DUF4258 domain protein from Chloroflexota: a nanobody interface, change by change

The surface this binder covers is a mixed patch on a DUF4258 domain-containing protein from Chloroflexota. It combines the exposed start of the first strand, one end of a helix with the loop that follows it, and a cluster of acidic side chains. The binder is a nanobody. Everything said here about structure or binding is a computed prediction; none of it has been measured.

Target sequence: MQIIYTRHARQRMKKRKVTTKQVEETLTYPDKVEPGDNGGDIAIRRYGGREVRVIYGEPEENNYVVYTVIKPRIR

Starting nanobody sequence: EVQLVESGGGLVQAGGSLGLSCSASGLTLSIRINGWYRQAPGKQREFVARIYPNDVTYYADTVKGRFTISRDNAKNTVYLQMNSLKPEDTAVYYCSSFLLFGPVYWGQGTLVTVSS

The two are predicted to dock like this:
């Protein structure tokens, strides 16, 4: 299994200070997984007062493609 | 040698239930991402259910509420309990096991036929 990051995902990871380690942890040990609006999935993991949300797809059986990340506050 | 072996497939009437199991040898399922996929005749293989090492589960929309994935670490076995079966669930069901940076292992599949 490989992880491929789009250019957009890498830009969002830099902006929101989400590391590749956090993406990997979220994809392997999510607190929950939800369907996305456009056919992808959303893996979600808590990190203190925020959560990391990884929006990804599996266009081929052996590849995850990370489309973007979100780091909202937990209220 | 790594081996995943599915069992429990068969013929069942619509509305019925069936339990599948996937026994592993040569790898430890408790530390891996495990899943069930299915392939109907003339269709591509599709995702059914996944269980993570921390026991979080995720289901395809078409099976949510009817199917349950579980794992017994002591038996090194993953299960798929299928309830309220429909003819559209007819397929060969495959178990899989992977880590993010390793090969994906597949079983040989078990046929489930749901008659109307």
């Amino acid at each position: 299994m490989q992880i491929i990051y789009t250019r957009h995902a890498r830009q969002r990871m830099k902006k929101r200070k989400v590391t590749t380690k956090q993406v990997e942890e979220t994809l392997t040990y999510p607190d929950k997984v939800e369907p996305g609006d456009n056919g992808g999935d959303i893996a979600i993991r808590r990190y203190g007062g925020r959560e990391v949300r990884v929006i990804y797809g599996e266009p081929e059986e052996n590849n995850y493609v990370v489309y973007t990340v979100i780091k909202p506050r937990i209220r | 040698e790594v081996q995943l072996v599915e069992s429990g497939g068969g013929l069942v009437q619509a509305g019925g239930s069936l339990g599948l199991s996937c026994s592993a040898s040569g790898l430890t399922l408790s530390i891996r991402i495990n899943g069930w996929y299915r392939q109907a005749p003339g269709k591509q293989r599709e995702f059914v259910a996944r269980i993570y090492p921390n026991d979080v589960t995720y289901y395809a929309d078409t099976v949510k509420g009817r199917f349950t994935i579980s794992r017994d670490n002591a038996k090194n076995t993953v299960y798929l309990q299928m309830n309220s079966l429909k003819p559209e669930d007819t397929a060969v069901y495959y178990c899989s096991s992977f880590l993010l940076f390793g090969p994906v292992y597949w079983g040989q599949g078990t046929l489930v036929t749901v008659s109307s």

Residues are numbered sequentially along each chain as shown. In the starting model, three regions of the nanobody share the work. CDR2 lies over the target's helix end and loop: Y52 rests against target P30 and V33, P53 and N54 against Y29, and V56 against P30 and D31. The N54 side chain also hydrogen-bonds to the backbone of P30, and Y58 reaches V33, E34 and D41, with a hydrogen bond to D41. CDR3 covers the first strand, with F98, L100, F101 and V104 spread over target M1, I3, E24, N62 and Y64, while the backbone of G102 pairs with that of M1. Two binder arginines meet acids, R50 at E58 and R45 at E61. I33 in CDR1 touches T28, and W106 in the framework touches E61.

The first design carries P53Q/N54L, two neighboring mutations in CDR2. In the presence of P53Q/N54L, predicted binding to the target appears severely diminished, and the starting design remains the incumbent. P53 and N54 both sit on target Y29, and N54 adds its hydrogen bond to the P30 backbone. With Q53 and L54 the model no longer settles on a placement. Leucine cannot make that side-chain hydrogen bond, which may contribute, but the pair does not show which mutation matters more.

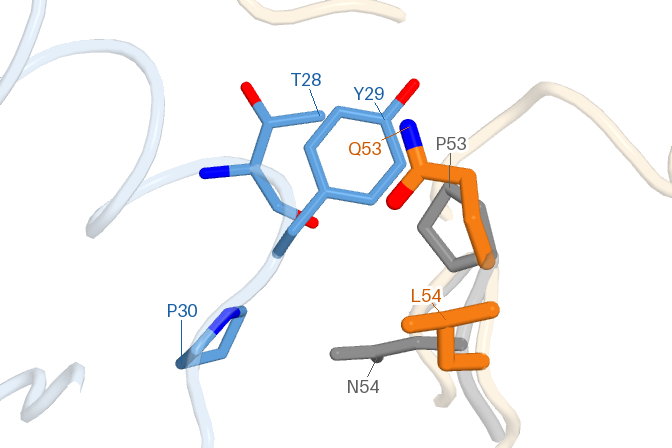
P53Q/N54L in CDR2, with the old side chains in gray, the new ones in orange and target residues T28, Y29 and P30 in blue. These views use one predicted model apiece and draw its polar contacts as dashes; the text counts only contacts that most of the models share.

Mutant L99F, in CDR3; predicted target binding is greatly reduced, so the incumbent stands. L99 only grazes target M1, and F99 does the same. The contacts do not explain so large a drop.

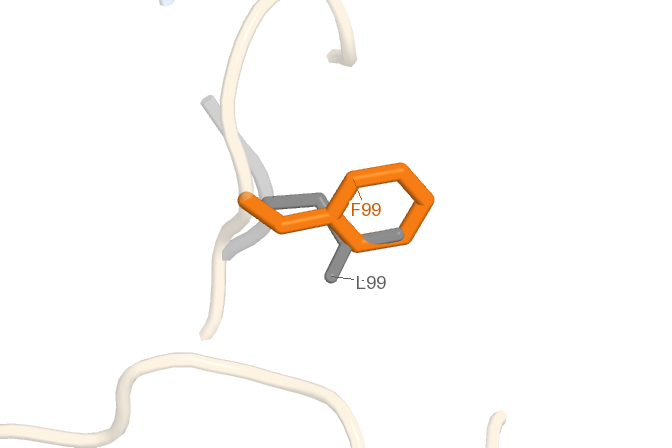
L99F in CDR3, where no target residue lies close enough to be drawn.

After Y52F, in CDR2, the binder is predicted to hold on to the target more tightly than the incumbent does, and F52 is carried forward. Y52 packs against target P30 and V33; F52 keeps both and adds T28, while W106 loses its contact with E61. The mutation removes only a hydroxyl, so a plausible reading is that a fully nonpolar ring suits this patch better.

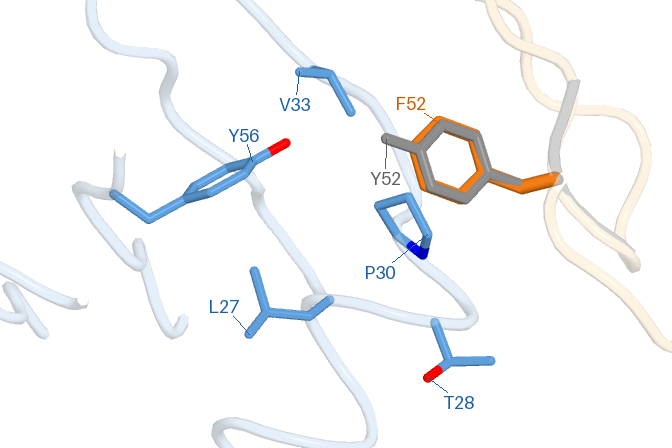
Y52F in CDR2, shown with target residues L27, T28, P30, V33 and Y56.

The next design pairs a CDR1 mutation with one in CDR3. Consequence of I33T/L99K: strengthened binding, by prediction, and both mutations join the incumbent. I33 had been touching target T28, and T33 makes no steady contact. K99, like L99 before it, is only marginally near M1. The gains are elsewhere: L100 now reaches M1, F101 forms a backbone-to-backbone hydrogen bond with M1, and W106 regains E61, while L100 gives up L27. The firmer hold on M1 may account for the improvement, but the credit cannot be divided between the two mutations.

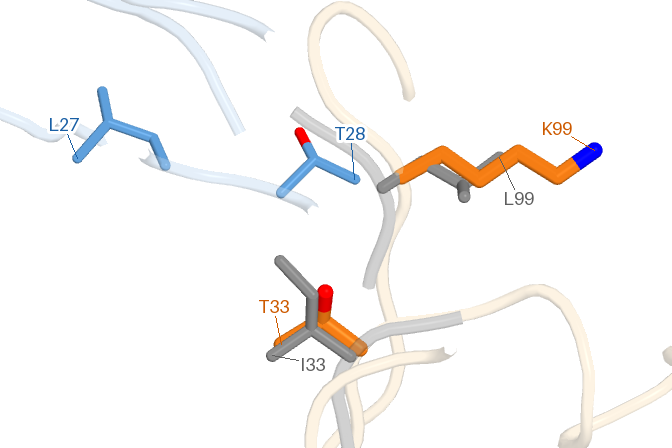
I33T/L99K in CDR1 and CDR3, shown with target residues L27 and T28.

Under N54Y, in CDR2, predicted affinity for the target goes down steeply, and the incumbent is kept. N54 packs on target Y29 and hydrogen-bonds through its side chain to the P30 backbone. With Y54 the model finds no dependable placement. Tyrosine is polar too, but it is much larger and lacks the amide group, and either difference could be the cause.

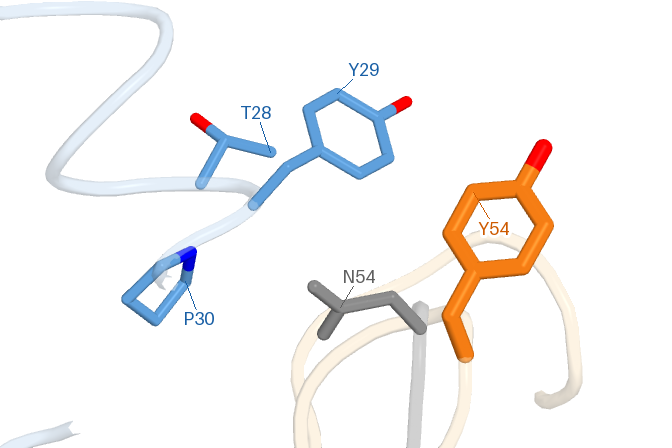
N54Y in CDR2, shown with target residues T28, Y29 and P30.

Quick pass on F98W/L100P, both in CDR3: the pair seems to hurt predicted binding badly, and the incumbent is unchanged. F98 covers target M1 and Y64, while L100 touches M1, I3, E24 and Y64. Neither replacement has a reliable pose. Tryptophan is bulkier than phenylalanine and proline more rigid than leucine, so either could disturb the loop; the pair does not separate them.

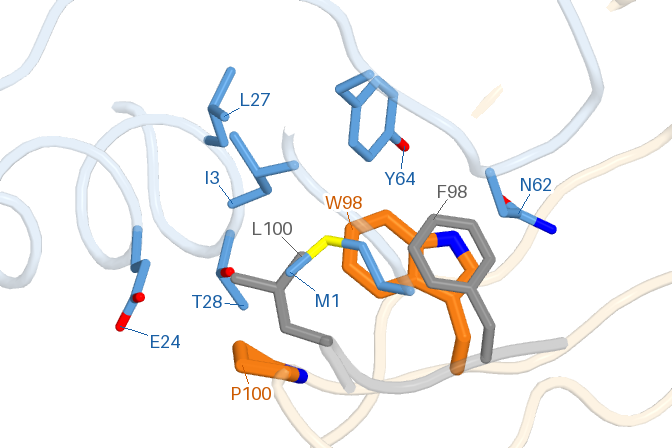
F98W/L100P in CDR3, shown with target residues M1, I3, E24, L27, T28, N62 and Y64.

In the presence of F52R, at the CDR2 position changed earlier, predicted binding to the target appears heavily diminished. The incumbent keeps F52, which lies against P30 and V33. R52 has no trustworthy placement. A charged, flexible side chain is probably a poor substitute for an aromatic ring on this largely nonpolar spot.

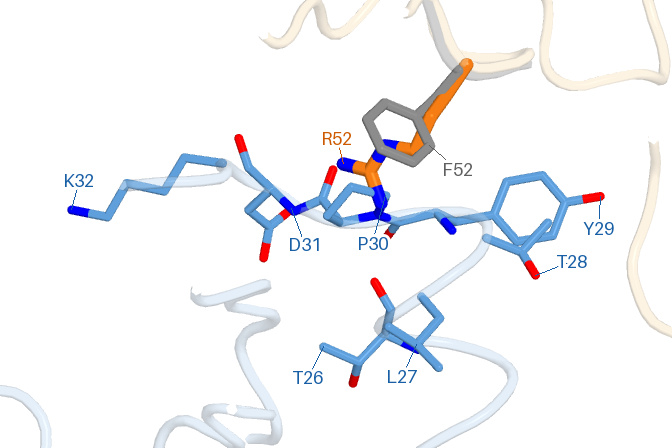
F52R in CDR2, shown with target residues T26 to K32.

Mutant N54I, in CDR2; predicted target binding is again much weaker, and N54 stays. The contacts at stake are the same, packing on Y29 and the side-chain hydrogen bond to the P30 backbone. I54 is nonpolar and cannot make that bond, a likely part of the loss, and the model cannot place it with confidence.

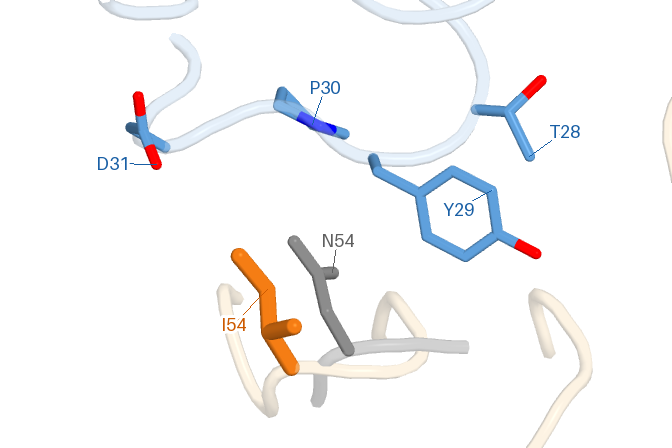
N54I in CDR2, shown with target residues T28, Y29, P30 and D31.

After R50T, in CDR2, the binder is predicted to hold on to the target far more loosely than the incumbent does, so R50 is retained. R50 forms a salt bridge with target E58. Threonine is shorter and uncharged, so that bridge cannot form, and the predicted pose loses its certainty. Losing the charge pair is the simplest explanation.

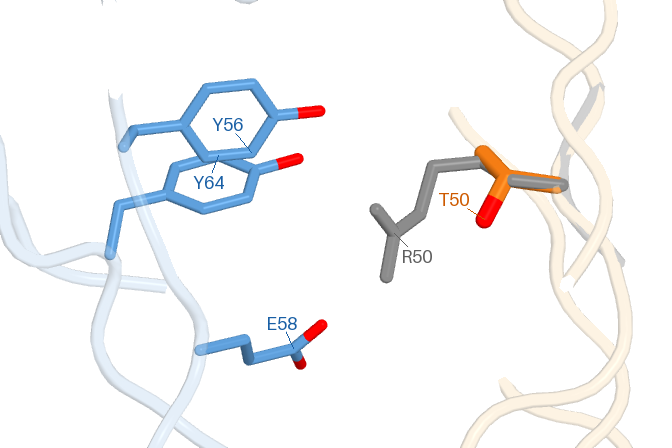
R50T in CDR2, shown with target residues Y56, E58 and Y64.

Consequence of N54V, in CDR2: strongly weakened binding, as modelled, with the incumbent unchanged. Valine is the smallest replacement seen at this position, yet V54 has no confident placement either. Like leucine and isoleucine, it cannot supply the side-chain hydrogen bond to the backbone of target P30, so small size alone does not appear to be enough.

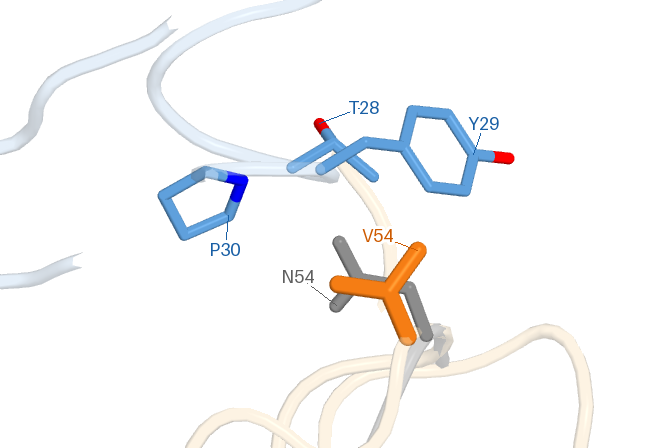
N54V in CDR2, shown with target residues T28, Y29 and P30.

Under F101G, in CDR3, predicted affinity for the target goes up, and G101 enters the incumbent. F101 packs on I3 and E24 and pairs its backbone with that of M1. G101 gives up the side-chain packing but keeps the M1 pairing and adds a hydrogen bond from its own backbone to Q2. W106 loses E61 again. Removing the bulky ring may let the loop's backbone sit better along the target's first strand.

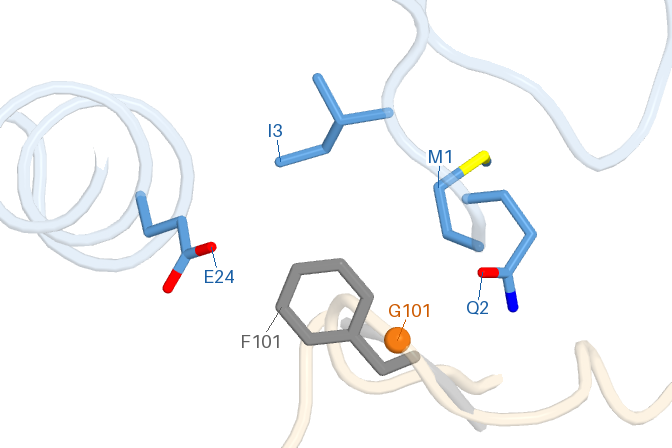
F101G in CDR3, shown with target residues M1, Q2, I3 and E24.

Quick pass on V56H/F98A, one mutation in CDR2 and one in CDR3: the pair seems to hurt predicted binding severely, and neither is kept. V56 leaves P30 and D31, and H56 touches K32 instead. F98 had covered M1 and Y64; A98 reaches only N62. Farther away, Y37 loses E58, R45 loses its salt bridge with E61, and Y58 loses E34. Alanine is too small to replace the phenylalanine's coverage, a plausible factor, though the share due to each mutation is unknown.

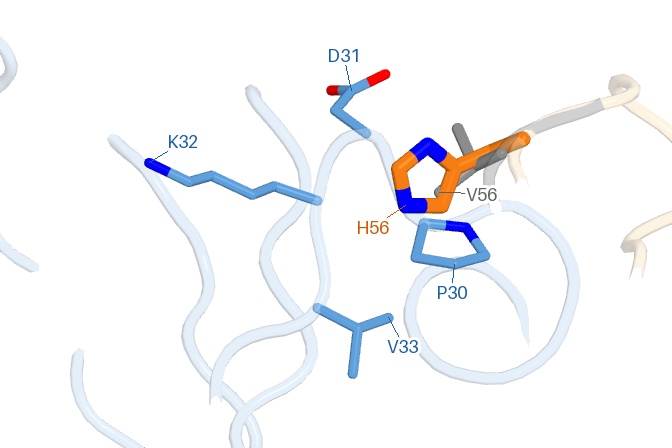
V56H/F98A in CDR2 and CDR3, shown with target residues P30, D31, K32 and V33.

In the presence of R50Q, in CDR2, predicted binding to the target appears greatly diminished, and R50 remains. Glutamine is longer than threonine and still polar, but it has no charge to pair with E58, and its pose is equally uncertain. The result fits the idea that this position needs a positive charge, not just polarity.

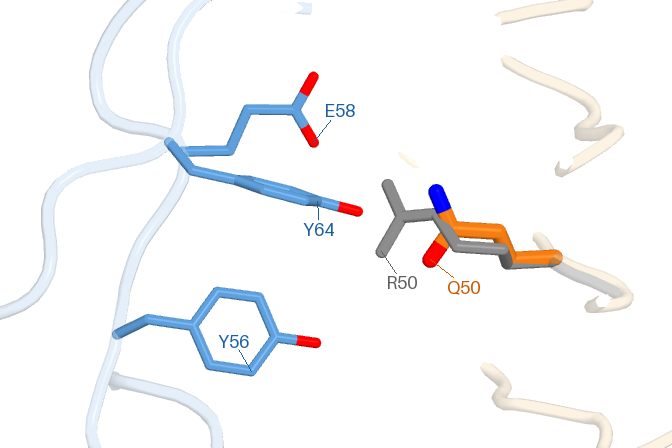
R50Q in CDR2, shown with target residues Y56, E58 and Y64.

Mutant L100R, in CDR3; predicted target binding is much poorer, and the incumbent keeps L100. That leucine touches M1, I3, E24 and Y64. R100 has no settled position, even though E24 offers a possible charge partner. The likely difficulty is a charged group placed among mostly nonpolar neighbors.

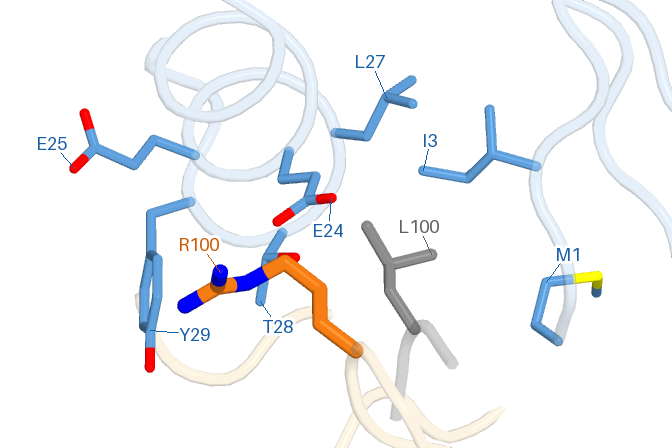
L100R in CDR3, shown with target residues M1, I3, E24, E25, L27, T28 and Y29.

After F98E, in CDR3, the binder is predicted to hold on to the target far more loosely than the incumbent does, so F98 stays. F98 packs on M1 and Y64, whereas E98 hardly reaches either. Contacts also vanish between Y37 and E58, F52 and T28, and the G101 backbone and Q2. A charged side chain probably cannot replace the aromatic ring here.

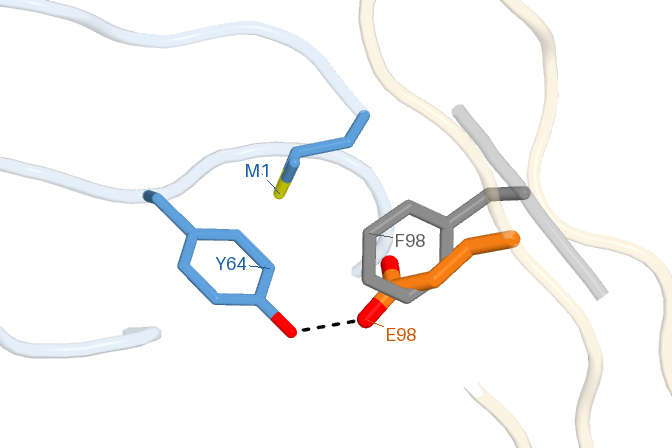
F98E in CDR3, shown with target residues M1 and Y64.

Consequence of V104Y, in CDR3: markedly weakened binding in the prediction, and the incumbent holds. Y104 keeps the contacts of V104 with M1 and N62 and adds E61, which W106 also touches. In exchange, Y37 loses E58, F52 loses T28, and K99 loses a backbone-to-backbone hydrogen bond with M1. The larger side chain may gain local contact at the expense of the wider fit.

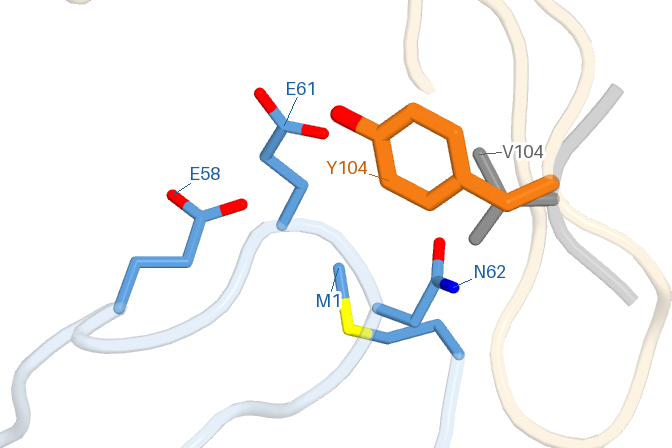
V104Y in CDR3, shown with target residues M1, E58, E61 and N62.

Under V104P, at the same position, predicted affinity for the target goes down sharply, and V104 is kept. P104 still touches N62 but loses M1, and the whole pose shifts. R45 loses its salt bridge with E61, and both F52 and P53 lose T28. Proline's rigidity may be what this part of the loop cannot accommodate.

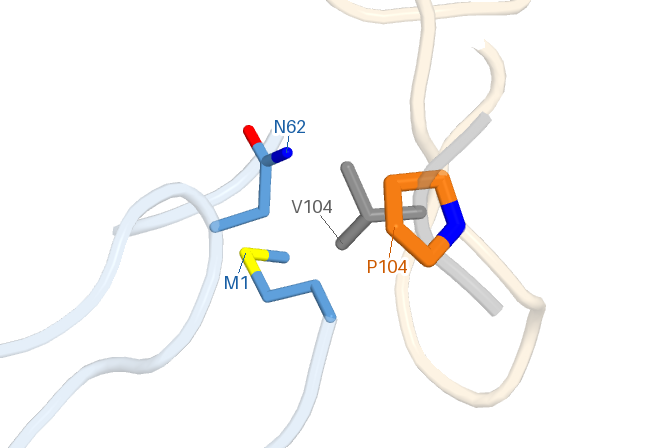
V104P in CDR3, shown with target residues M1 and N62.

The overall best is therefore the design carrying Y52F, I33T, L99K and F101G, predicted to bind far better than the starting nanobody.

Final nanobody sequence: EVQLVESGGGLVQAGGSLGLSCSASGLTLSIRTNGWYRQAPGKQREFVARIFPNDVTYYADTVKGRFTISRDNAKNTVYLQMNSLKPEDTAVYYCSSFKLGGPVYWGQGTLVTVSS

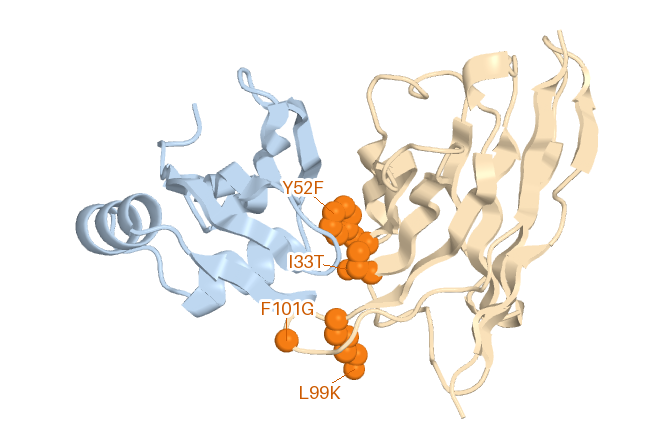
The whole final complex, with the target in pale blue, the binder in pale orange and the side chains that differ from the start as orange spheres.

What this target wants, as far as the predictions show, is a nonpolar center held in place by a few specific polar contacts. At binder position 52, they favor an aromatic ring over T28, P30 and V33, with phenylalanine ahead of tyrosine and arginine strongly disfavored. Position 54 favors asparagine, which packs on Y29 and bonds to the P30 backbone; tyrosine, isoleucine and valine each fail alone, and leucine fails alongside P53Q. Position 50 favors arginine facing E58, since neither threonine nor glutamine suffices.

Along the first strand, position 98 favors phenylalanine against M1 and Y64. Glutamate fails there alone, while the alanine and tryptophan results are clouded by partner mutations. Position 100 favors leucine over arginine, with proline tested only in a pair. Position 104 favors valine over both a larger side chain and a rigid one. Position 101 favors glycine, whose backbone bonds to M1 and Q2 matter more in the prediction than the lost packing. At position 99, phenylalanine is disfavored for reasons the contacts do not reveal, while lysine is acceptable together with I33T.

R45 facing E61 and Y58 facing D41 also look useful in the final model, but neither was varied, so their importance is inferred from contacts alone. The predictions advise against putting charge into the nonpolar center, removing the positive charge opposite E58, or counting an added contact as a gain when it costs others across the interface.